An arginine on one strand of the target, a flavin reductase from Actinomycetes, marks this binding site, with phenylalanines close by and more arginines on the helices. Every structure and every shift in binding described here comes from computation, not experiment.

The target's sequence: MTMAELDLRRVYGAYPTGVAAVAGLIGGRPVGLAASSFVPVSLDPPLVSVCMAHTSTTWPLLRDLPHIGISVLGAHQEETGRRLGARGGDRFAGVPWRSTANGCVLIEDAAAWYDCTVEQQFRSGDHDIVVLRVHDLDAAYGTPPLVFHASRFHQLR

The starting binder, an 89-residue miniprotein: LKGEKVIDLDELAKEQEPYWNDRWDLWAGYDEEEDDYEVAVNLYNGLKAEDAMKEVREKLKNYELFDIEEEYNPKLEVPQIRIRAKKKQ

Co-folded model of the target and the binder:
Amino acid sequence: MTMAELDLRRVYGAYPTGVAAVAGLIGGRPVGLAASSFVPVSLDPPLVSVCMAHTSTTWPLLRDLPHIGISVLGAHQEETGRRLGARGGDRFAGVPWRSTANGCVLIEDAAAWYDCTVEQQFRSGDHDIVVLRVHDLDAAYGTPPLVFHASRFHQLR
Amino acid sequence: LKGEKVIDLDELAKEQEPYWNDRWDLWAGYDEEEDDYEVAVNLYNGLKAEDAMKEVREKLKNYELFDIEEEYNPKLEVPQIRIRAKKKQ
């Protein structure tokens, strides 16, 4: 499986994605992670999805929160994307964020944001596909998105 | 993956192909503005950055490495080292 796994990682990396921050408020402090698997799913009902590794130590902290914020990072927010995956330290140090009355954590000046609740979770191999219901959202189309491809961050030209 | 081989970052960046082994892989892009390379090293199966860097420095011994930071690959969900590299004169 070692060579087959390397082929999967290499080939999966060819699919370009955005980068989303998935975050919520726990005890007055922000907790979150960066994910490249964010996808809009449905207009009616309004649903989005994100895939969470079973090995994530952050997702278990978030999944039972009443509301979870999702922020689509802009090209100018590459450092935020890197910090939200950091091991150790304060992931939110130097990251401009706000909380909502519902306990979402949203990254300031993102390309788009969503106020969500978990709708369903589907076990899919070594990840869960998490489907979330959207309660509020907005976008800033003047903000170009952050792109992830070939193991590096990019911006649109 | 031969123990004597060094990595040519110009080749990797032009071909957009990684160098890899069972424990880490290395991707590179050329930065025309800085005339250097941005390097990303993904670490697998719990490999620590300091252990990976011993091997990476040997493979990149023809380059000056700087701005080395431990980071995260949000797609593969593994630790990543970001490195800037400039060819030695």
């Amino acid at each position: 499986m070692t060579m087959a796994e390397l082929d999967l990682r290499r080939v999966y990396g060819a699919y370009p994605t955005g980068v989303a921050a998935v975050a919520g408020l726990i005890g007055g402090r922000p907790v979150g992670l960066a994910a490249s698997s964010f996808v809009p799913v449905s207009l009616d009902p309004p649903l989005v999805s994100v895939c969470m590794a079973h090995t994530s130590t952050t997702w278990p902290l978030l999944r039972d929160l009443p509301h979870i914020g999702i922020s689509v990072l802009g090209a100018h927010q590459e450092e935020t994307g890197r910090r939200l995956g950091a091991r150790g330290g304060d992931r939110f140090a130097g990251v401009p964020w706000r909380s909502t009355a519902n306990g979402c954590v949203l990254i300031e000046d993102a390309a788009a944001w969503y106020d969500c609740t978990v709708e369903q979770q589907f076990r899919s191999g070594d990840h869960d596909i998490v489907v979330l219901r959207v309660h509020d959202l907005d976008a800033a189309y003047g903000t170009p998105p952050l792109v992830f491809h070939a193991s590096r961050f990019h911006q649109l030209r | 993956l031969k123990g004597e081989k060094v990595i040519d970052l110009d080749e990797l960046a032009k071909e957009q192909e990684p160098y890899w082994n069972d424990r880490w892989d290395l991707w590179a892009g050329y930065d025309e503005e800085e005339d250097d390379y941005e390097v990303a090293v993904n670490l697998y199966n719990g490999l620590k950055a300091e252990d990976a860097m011993k091997e990476v420095r040997e493979k990149l011994k023809n380059y000056e490495l700087f701005d080395i930071e431990e980071e995260y690959n949000p797609k593969l969900e593994v630790p990543q080292i970001r490195i800037r590299a400039k060819k030695k004169q």

What does E71K+Y72L+E77P+R82W do to binding? It is predicted to weaken it, so the starting design stays. In that design, the binder's Glu71 forms a salt bridge with the target's Arg82, which the binder's own Arg82 also touches. Binder Tyr72 rests on target Gly85, and binder Glu77 hydrogen-bonds to target His127. The variant has no reliable pose, but a lysine facing arginine and a proline in a strand are plausible liabilities.

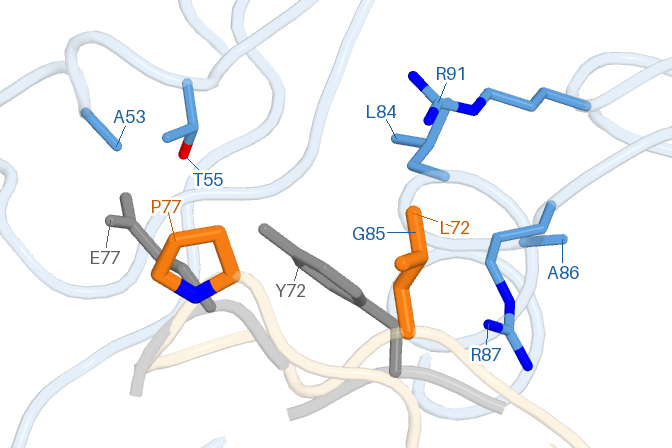
E77P and Y72L, overlaid on the earlier pose near target Gly85 and Arg87, with old side chains gray, new ones orange and target residues blue. Throughout, dashed lines are the polar contacts of just the one model drawn; the discussion ignores those that don't recur across predictions.

Should I expect D22E+E38D+E71K+Q80V to boost binding? No, expect a steep decline. The starting binder's Asp22 only grazes the target, but its Glu38 and Glu71 form salt bridges with target arginines, and its Gln80 hydrogen-bonds to the backbone of target Ser151. Shortening one acid, reversing the other's charge and removing the amide could all hurt, though no trustworthy pose emerges to show how.

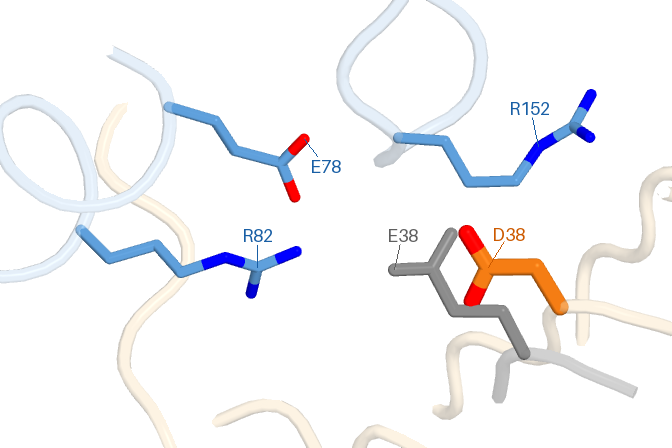
E38D beside target Glu78, Arg82 and Arg152.

True or false: A40E+E71M+Y72F+E77S would boost the binder's affinity for the target. False; predicted affinity goes down. The binder's Ala40 sits at the fringe of target Ser151 and Arg152, and the variant's placement is uncertain. Losing the acids that meet target Arg82 and His127 may matter, but no single replacement can be blamed.

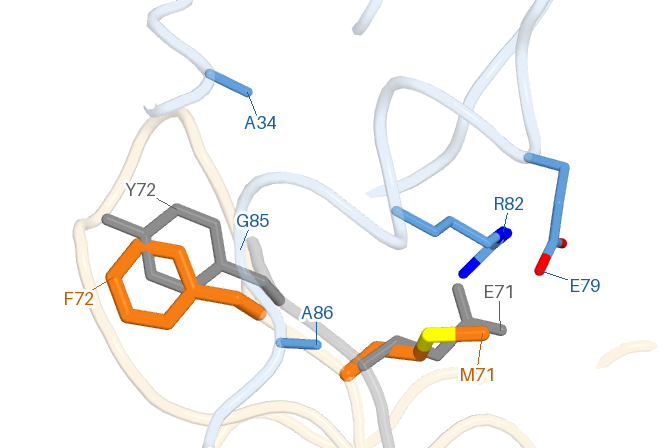
Y72F and E71M near target Arg82 and Gly85.

Say we engineer P74F into the binder. Gain, loss, or no real change in binding? A large predicted gain, and this becomes the best design so far. Pro74, in a binder loop, lies against target Phe148 and Phe153 and makes a backbone hydrogen bond to Ser36. Phenylalanine gives up that bond but keeps both aromatic neighbors and also packs against target Val19, Ala34, Ala35, Ser36 and Gly85. It appears to fill a largely nonpolar pocket that proline is too small to occupy.

Elsewhere, the binder's Trp20, Asn21 and Asp25 now engage target Arg10, while its Glu71, Tyr72 and Lys75 shed some packing.

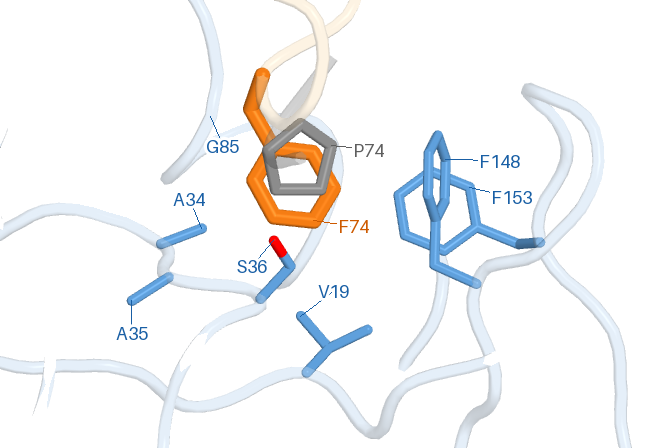
P74F among target Val19, Ala34, Ala35, Ser36, Gly85, Phe148 and Phe153.

Can you say whether A28V+G29A+E38Q+Q80H raises binding? It doesn't; the prediction is lower. In the binder, Val28 makes no lasting contact and Ala29 gains packing on target Arg152. Gln38 hydrogen-bonds to that arginine, but the salt bridges to it and to target Arg82 are gone. Binder His80 also lacks glutamine's bond to the target's Ser151 backbone. These polar losses may outweigh the added packing.

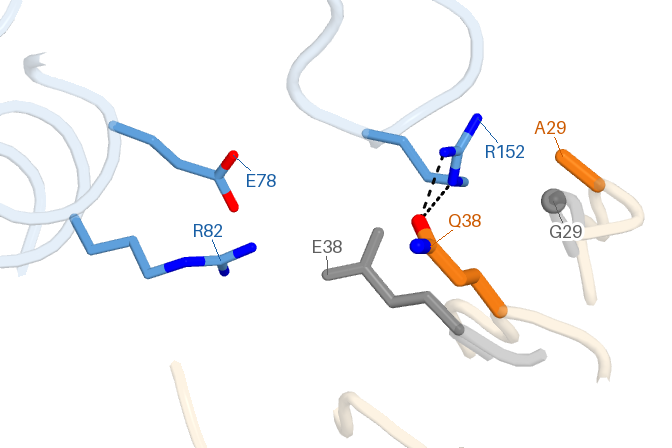
E38Q and G29A near target Glu78, Arg82 and Arg152.

Does W20Y leave binding intact? Yes, predicted binding is essentially untouched, and the replacement is not kept. Either ring in this binder loop lies against target Arg10, which suggests that the smaller aromatic face is enough.

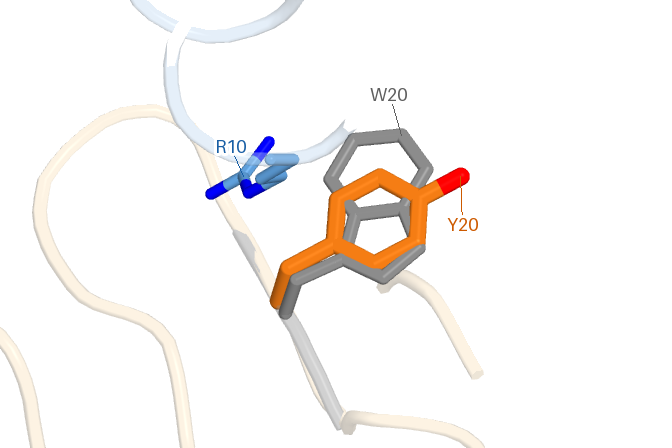
W20Y beside target Arg10.

What does W20Y+N21D+W27Y+A28V do to binding? It strengthens predicted binding, and all four replacements carry forward into the best design so far. The binder's Tyr20 keeps the packing on target Arg10, and Asp21 keeps the backbone hydrogen bond while bringing a complementary charge nearby. On the binder's first strand, Tyr27 covers target Ala150 and Ser151 as tryptophan did and adds Arg152, which Val28 only brushes. W20Y alone is neutral, but the credit cannot be divided further.

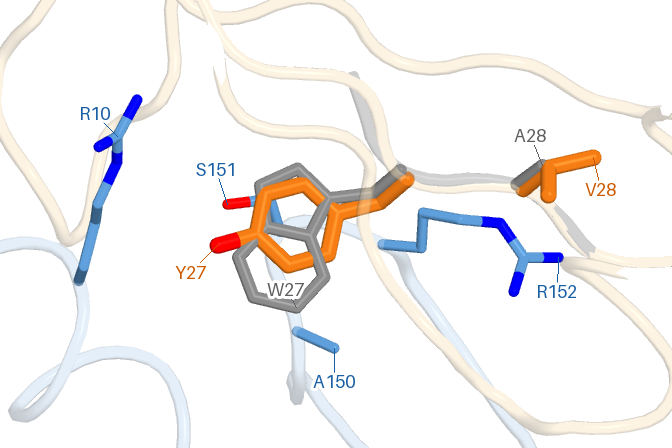
W27Y and A28V with target Arg10, Ala150, Ser151 and Arg152.

Should I expect Y27H to boost binding? No, expect little change, so tyrosine stays. The binder's histidine still packs on target Ala150 and Ser151, trading the Arg152 contact for a hydrogen bond to the Ala150 backbone. The exchange seems roughly even.

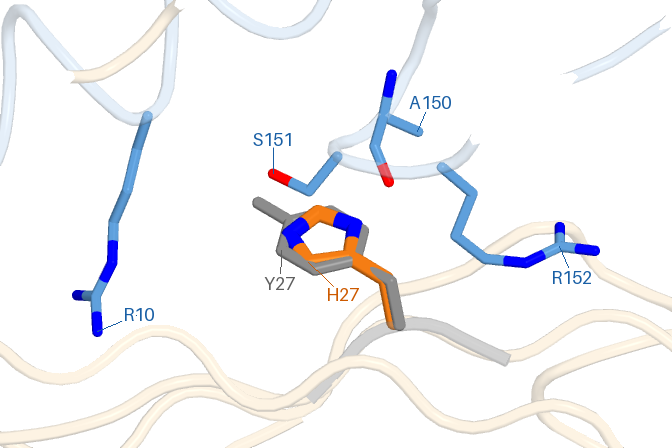
Y27H with target Arg10, Ala150, Ser151 and Arg152.

True or false: Y27F+G29N+E38A+R82K would raise affinity. False; computed affinity falls sharply. The binder's Phe27 loses touch with target Arg152 while Asn29 packs against it, and binder Lys82 has no steady partner. Binder Ala38 cannot form glutamate's salt bridges to target Arg82 and Arg152. That is a likely cost, though this variant does not isolate it.

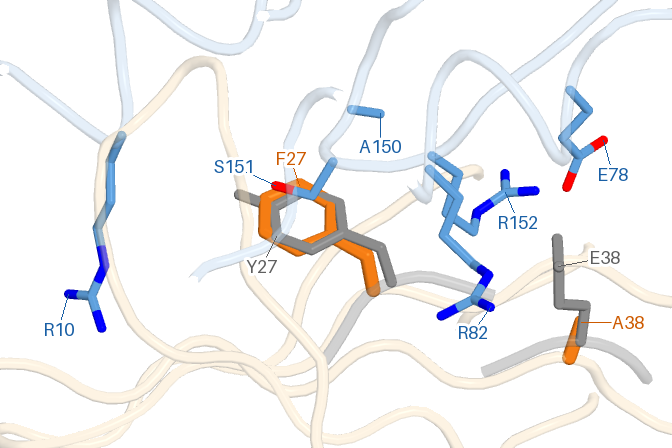
Y27F and E38A near target Arg82, Ala150, Ser151 and Arg152.

Suppose we build G29S into the binder: gain, loss, or no real change? A predicted loss. Gly29, on the binder's first strand, scarcely reaches target Arg152, whereas serine hydrogen-bonds to it. The contacts therefore don't explain the decline. Perhaps this spot has little room for a side chain, which would fit the declines in the variants carrying alanine or asparagine here.

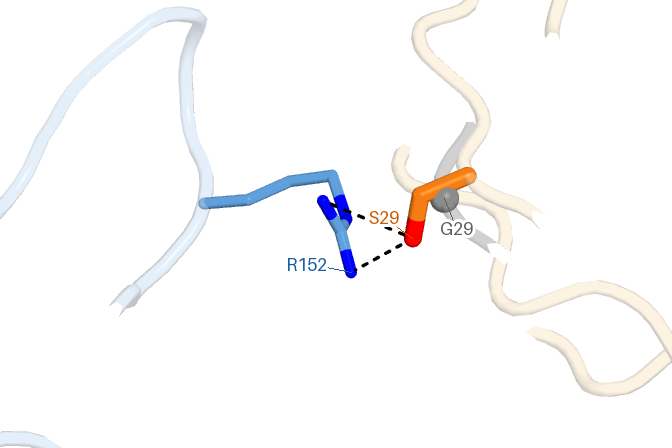
G29S beside target Arg152.

Can you say whether Y27R+A40G+Y44R+Q80M raises binding? It doesn't; modelled binding is much lower. The binder's Arg27 packs only on target Ala150, Gly40 loses alanine's contact with Arg152, and Arg44 loses tyrosine's packing on Leu6 and Arg9. Binder Met80 cannot hydrogen-bond to target Ser151 as glutamine does, and several contacts with target Arg10 also vanish. Added positive charge probably suits this arginine-rich surface poorly.

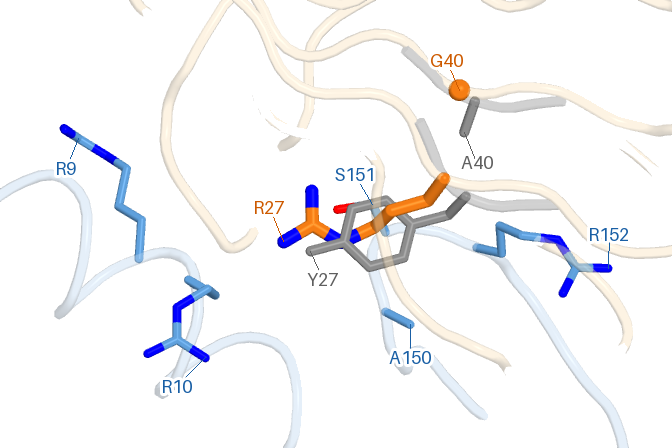
Y27R and A40G near target Arg9, Arg10, Ala150, Ser151 and Arg152.

Does D25L leave binding intact? No, it is predicted to impair it badly. Asp25, on the binder's first strand, forms a salt bridge with target Arg10. Leucine packs on that arginine and on target Leu6 but offers no charge. The backbone hydrogen bonds from binder Asp21 and Trp24 to Arg10 disappear too, as does binder Tyr27's contact with target Arg152. The salt bridge seems to hold a wider network together.

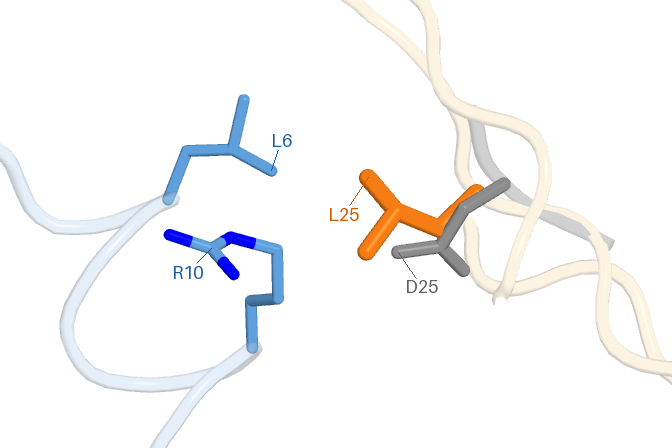
D25L beside target Leu6 and Arg10.

What does K75Y do to binding? Nothing notable; predicted binding holds steady, and lysine stays. The binder's loop residue Lys75 hydrogen-bonds to the backbone of target Tyr15 and packs on Ser36 and Phe148. Tyrosine keeps these contacts, adding a bond to the target's Tyr12 backbone and packing on Thr17, while binder Tyr27 slips off target Arg152. A positive charge appears unnecessary here.

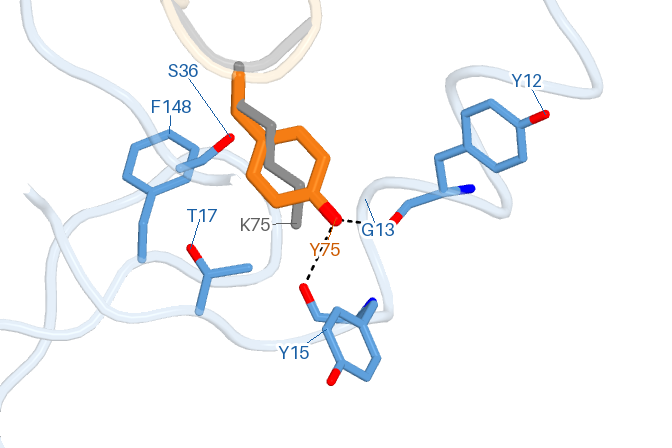
K75Y among target Tyr12, Gly13, Tyr15, Thr17, Ser36 and Phe148.

Should I expect D25N+Y27H+E71D+E77K to boost binding? No, a large decline is likely. With no dependable pose, the new contacts are unknown. Y27H is tolerated alone, so suspicion falls on the binder's acids: the partner of target Arg10 is neutralized, that of Arg82 is shortened, and that of His127 has its charge reversed.

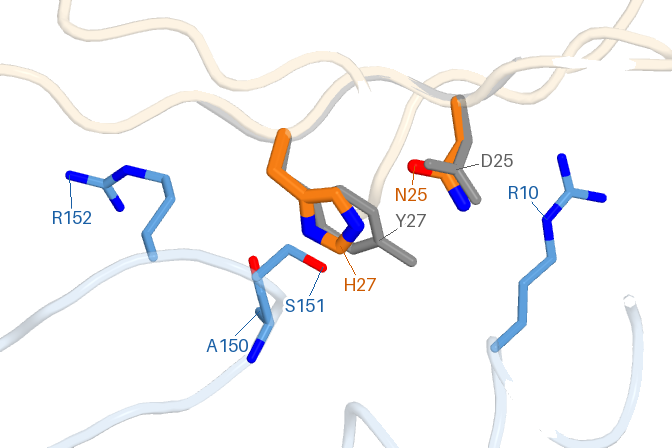
Y27H and D25N, overlaid on the earlier pose near target Arg10, Ala150, Ser151 and Arg152.

True or false: Y20R+E38R+N42A+N73H would improve affinity. False; predicted affinity drops steeply, and the pose is unresolved. The binder's new arginines take positions facing target Arg10, Arg82 and Arg152, where repulsion is plausible. The variant also replaces binder Asn42 and Asn73, both of which hydrogen-bond to target Ser151.

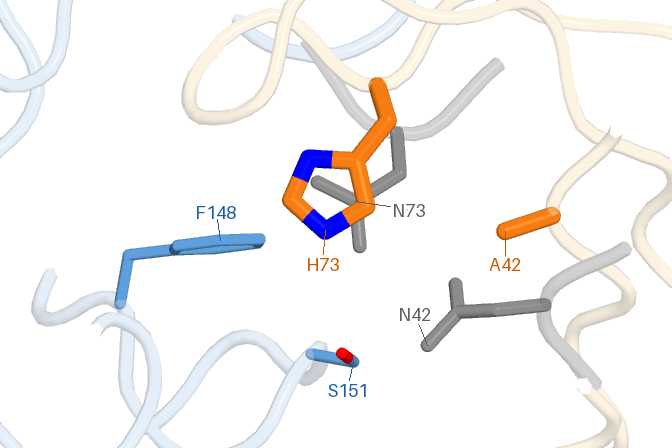
N73H and N42A near target Phe148 and Ser151.

The best design overall carries W20Y+N21D+W27Y+A28V+P74F. It has a confidently modelled interface and is predicted to bind far better than the starting design.

Its sequence: LKGEKVIDLDELAKEQEPYYDDRWDLYVGYDEEEDDYEVAVNLYNGLKAEDAMKEVREKLKNYELFDIEEEYNFKLEVPQIRIRAKKKQ

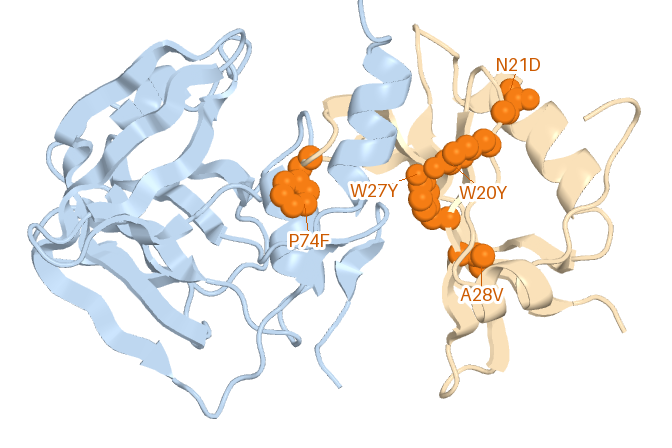
The final complex, with the target pale blue, the binder pale orange and side chains that differ from the start as orange spheres.

The predictions favor, most clearly, a phenylalanine at binder position 74 in the pocket by target Phe148 and Phe153, and an aspartate at 25 paired with target Arg10. On the weaker evidence of combined replacements, they favor glutamates at binder positions 38 and 71 for target Arg82 and Arg152, and at 77 for His127. Similar evidence supports amides at binder positions 42, 73 and 80 around target Ser151, and a tyrosine at 44 against Leu6 and Arg9.

There is more latitude at binder positions 20 (tryptophan or tyrosine), 27 (tyrosine or histidine) and 75 (lysine or tyrosine), while 29 does best as glycine. The changes to avoid, by these predictions, are removing the binder's interface acids and setting new positive charges against the target's arginines.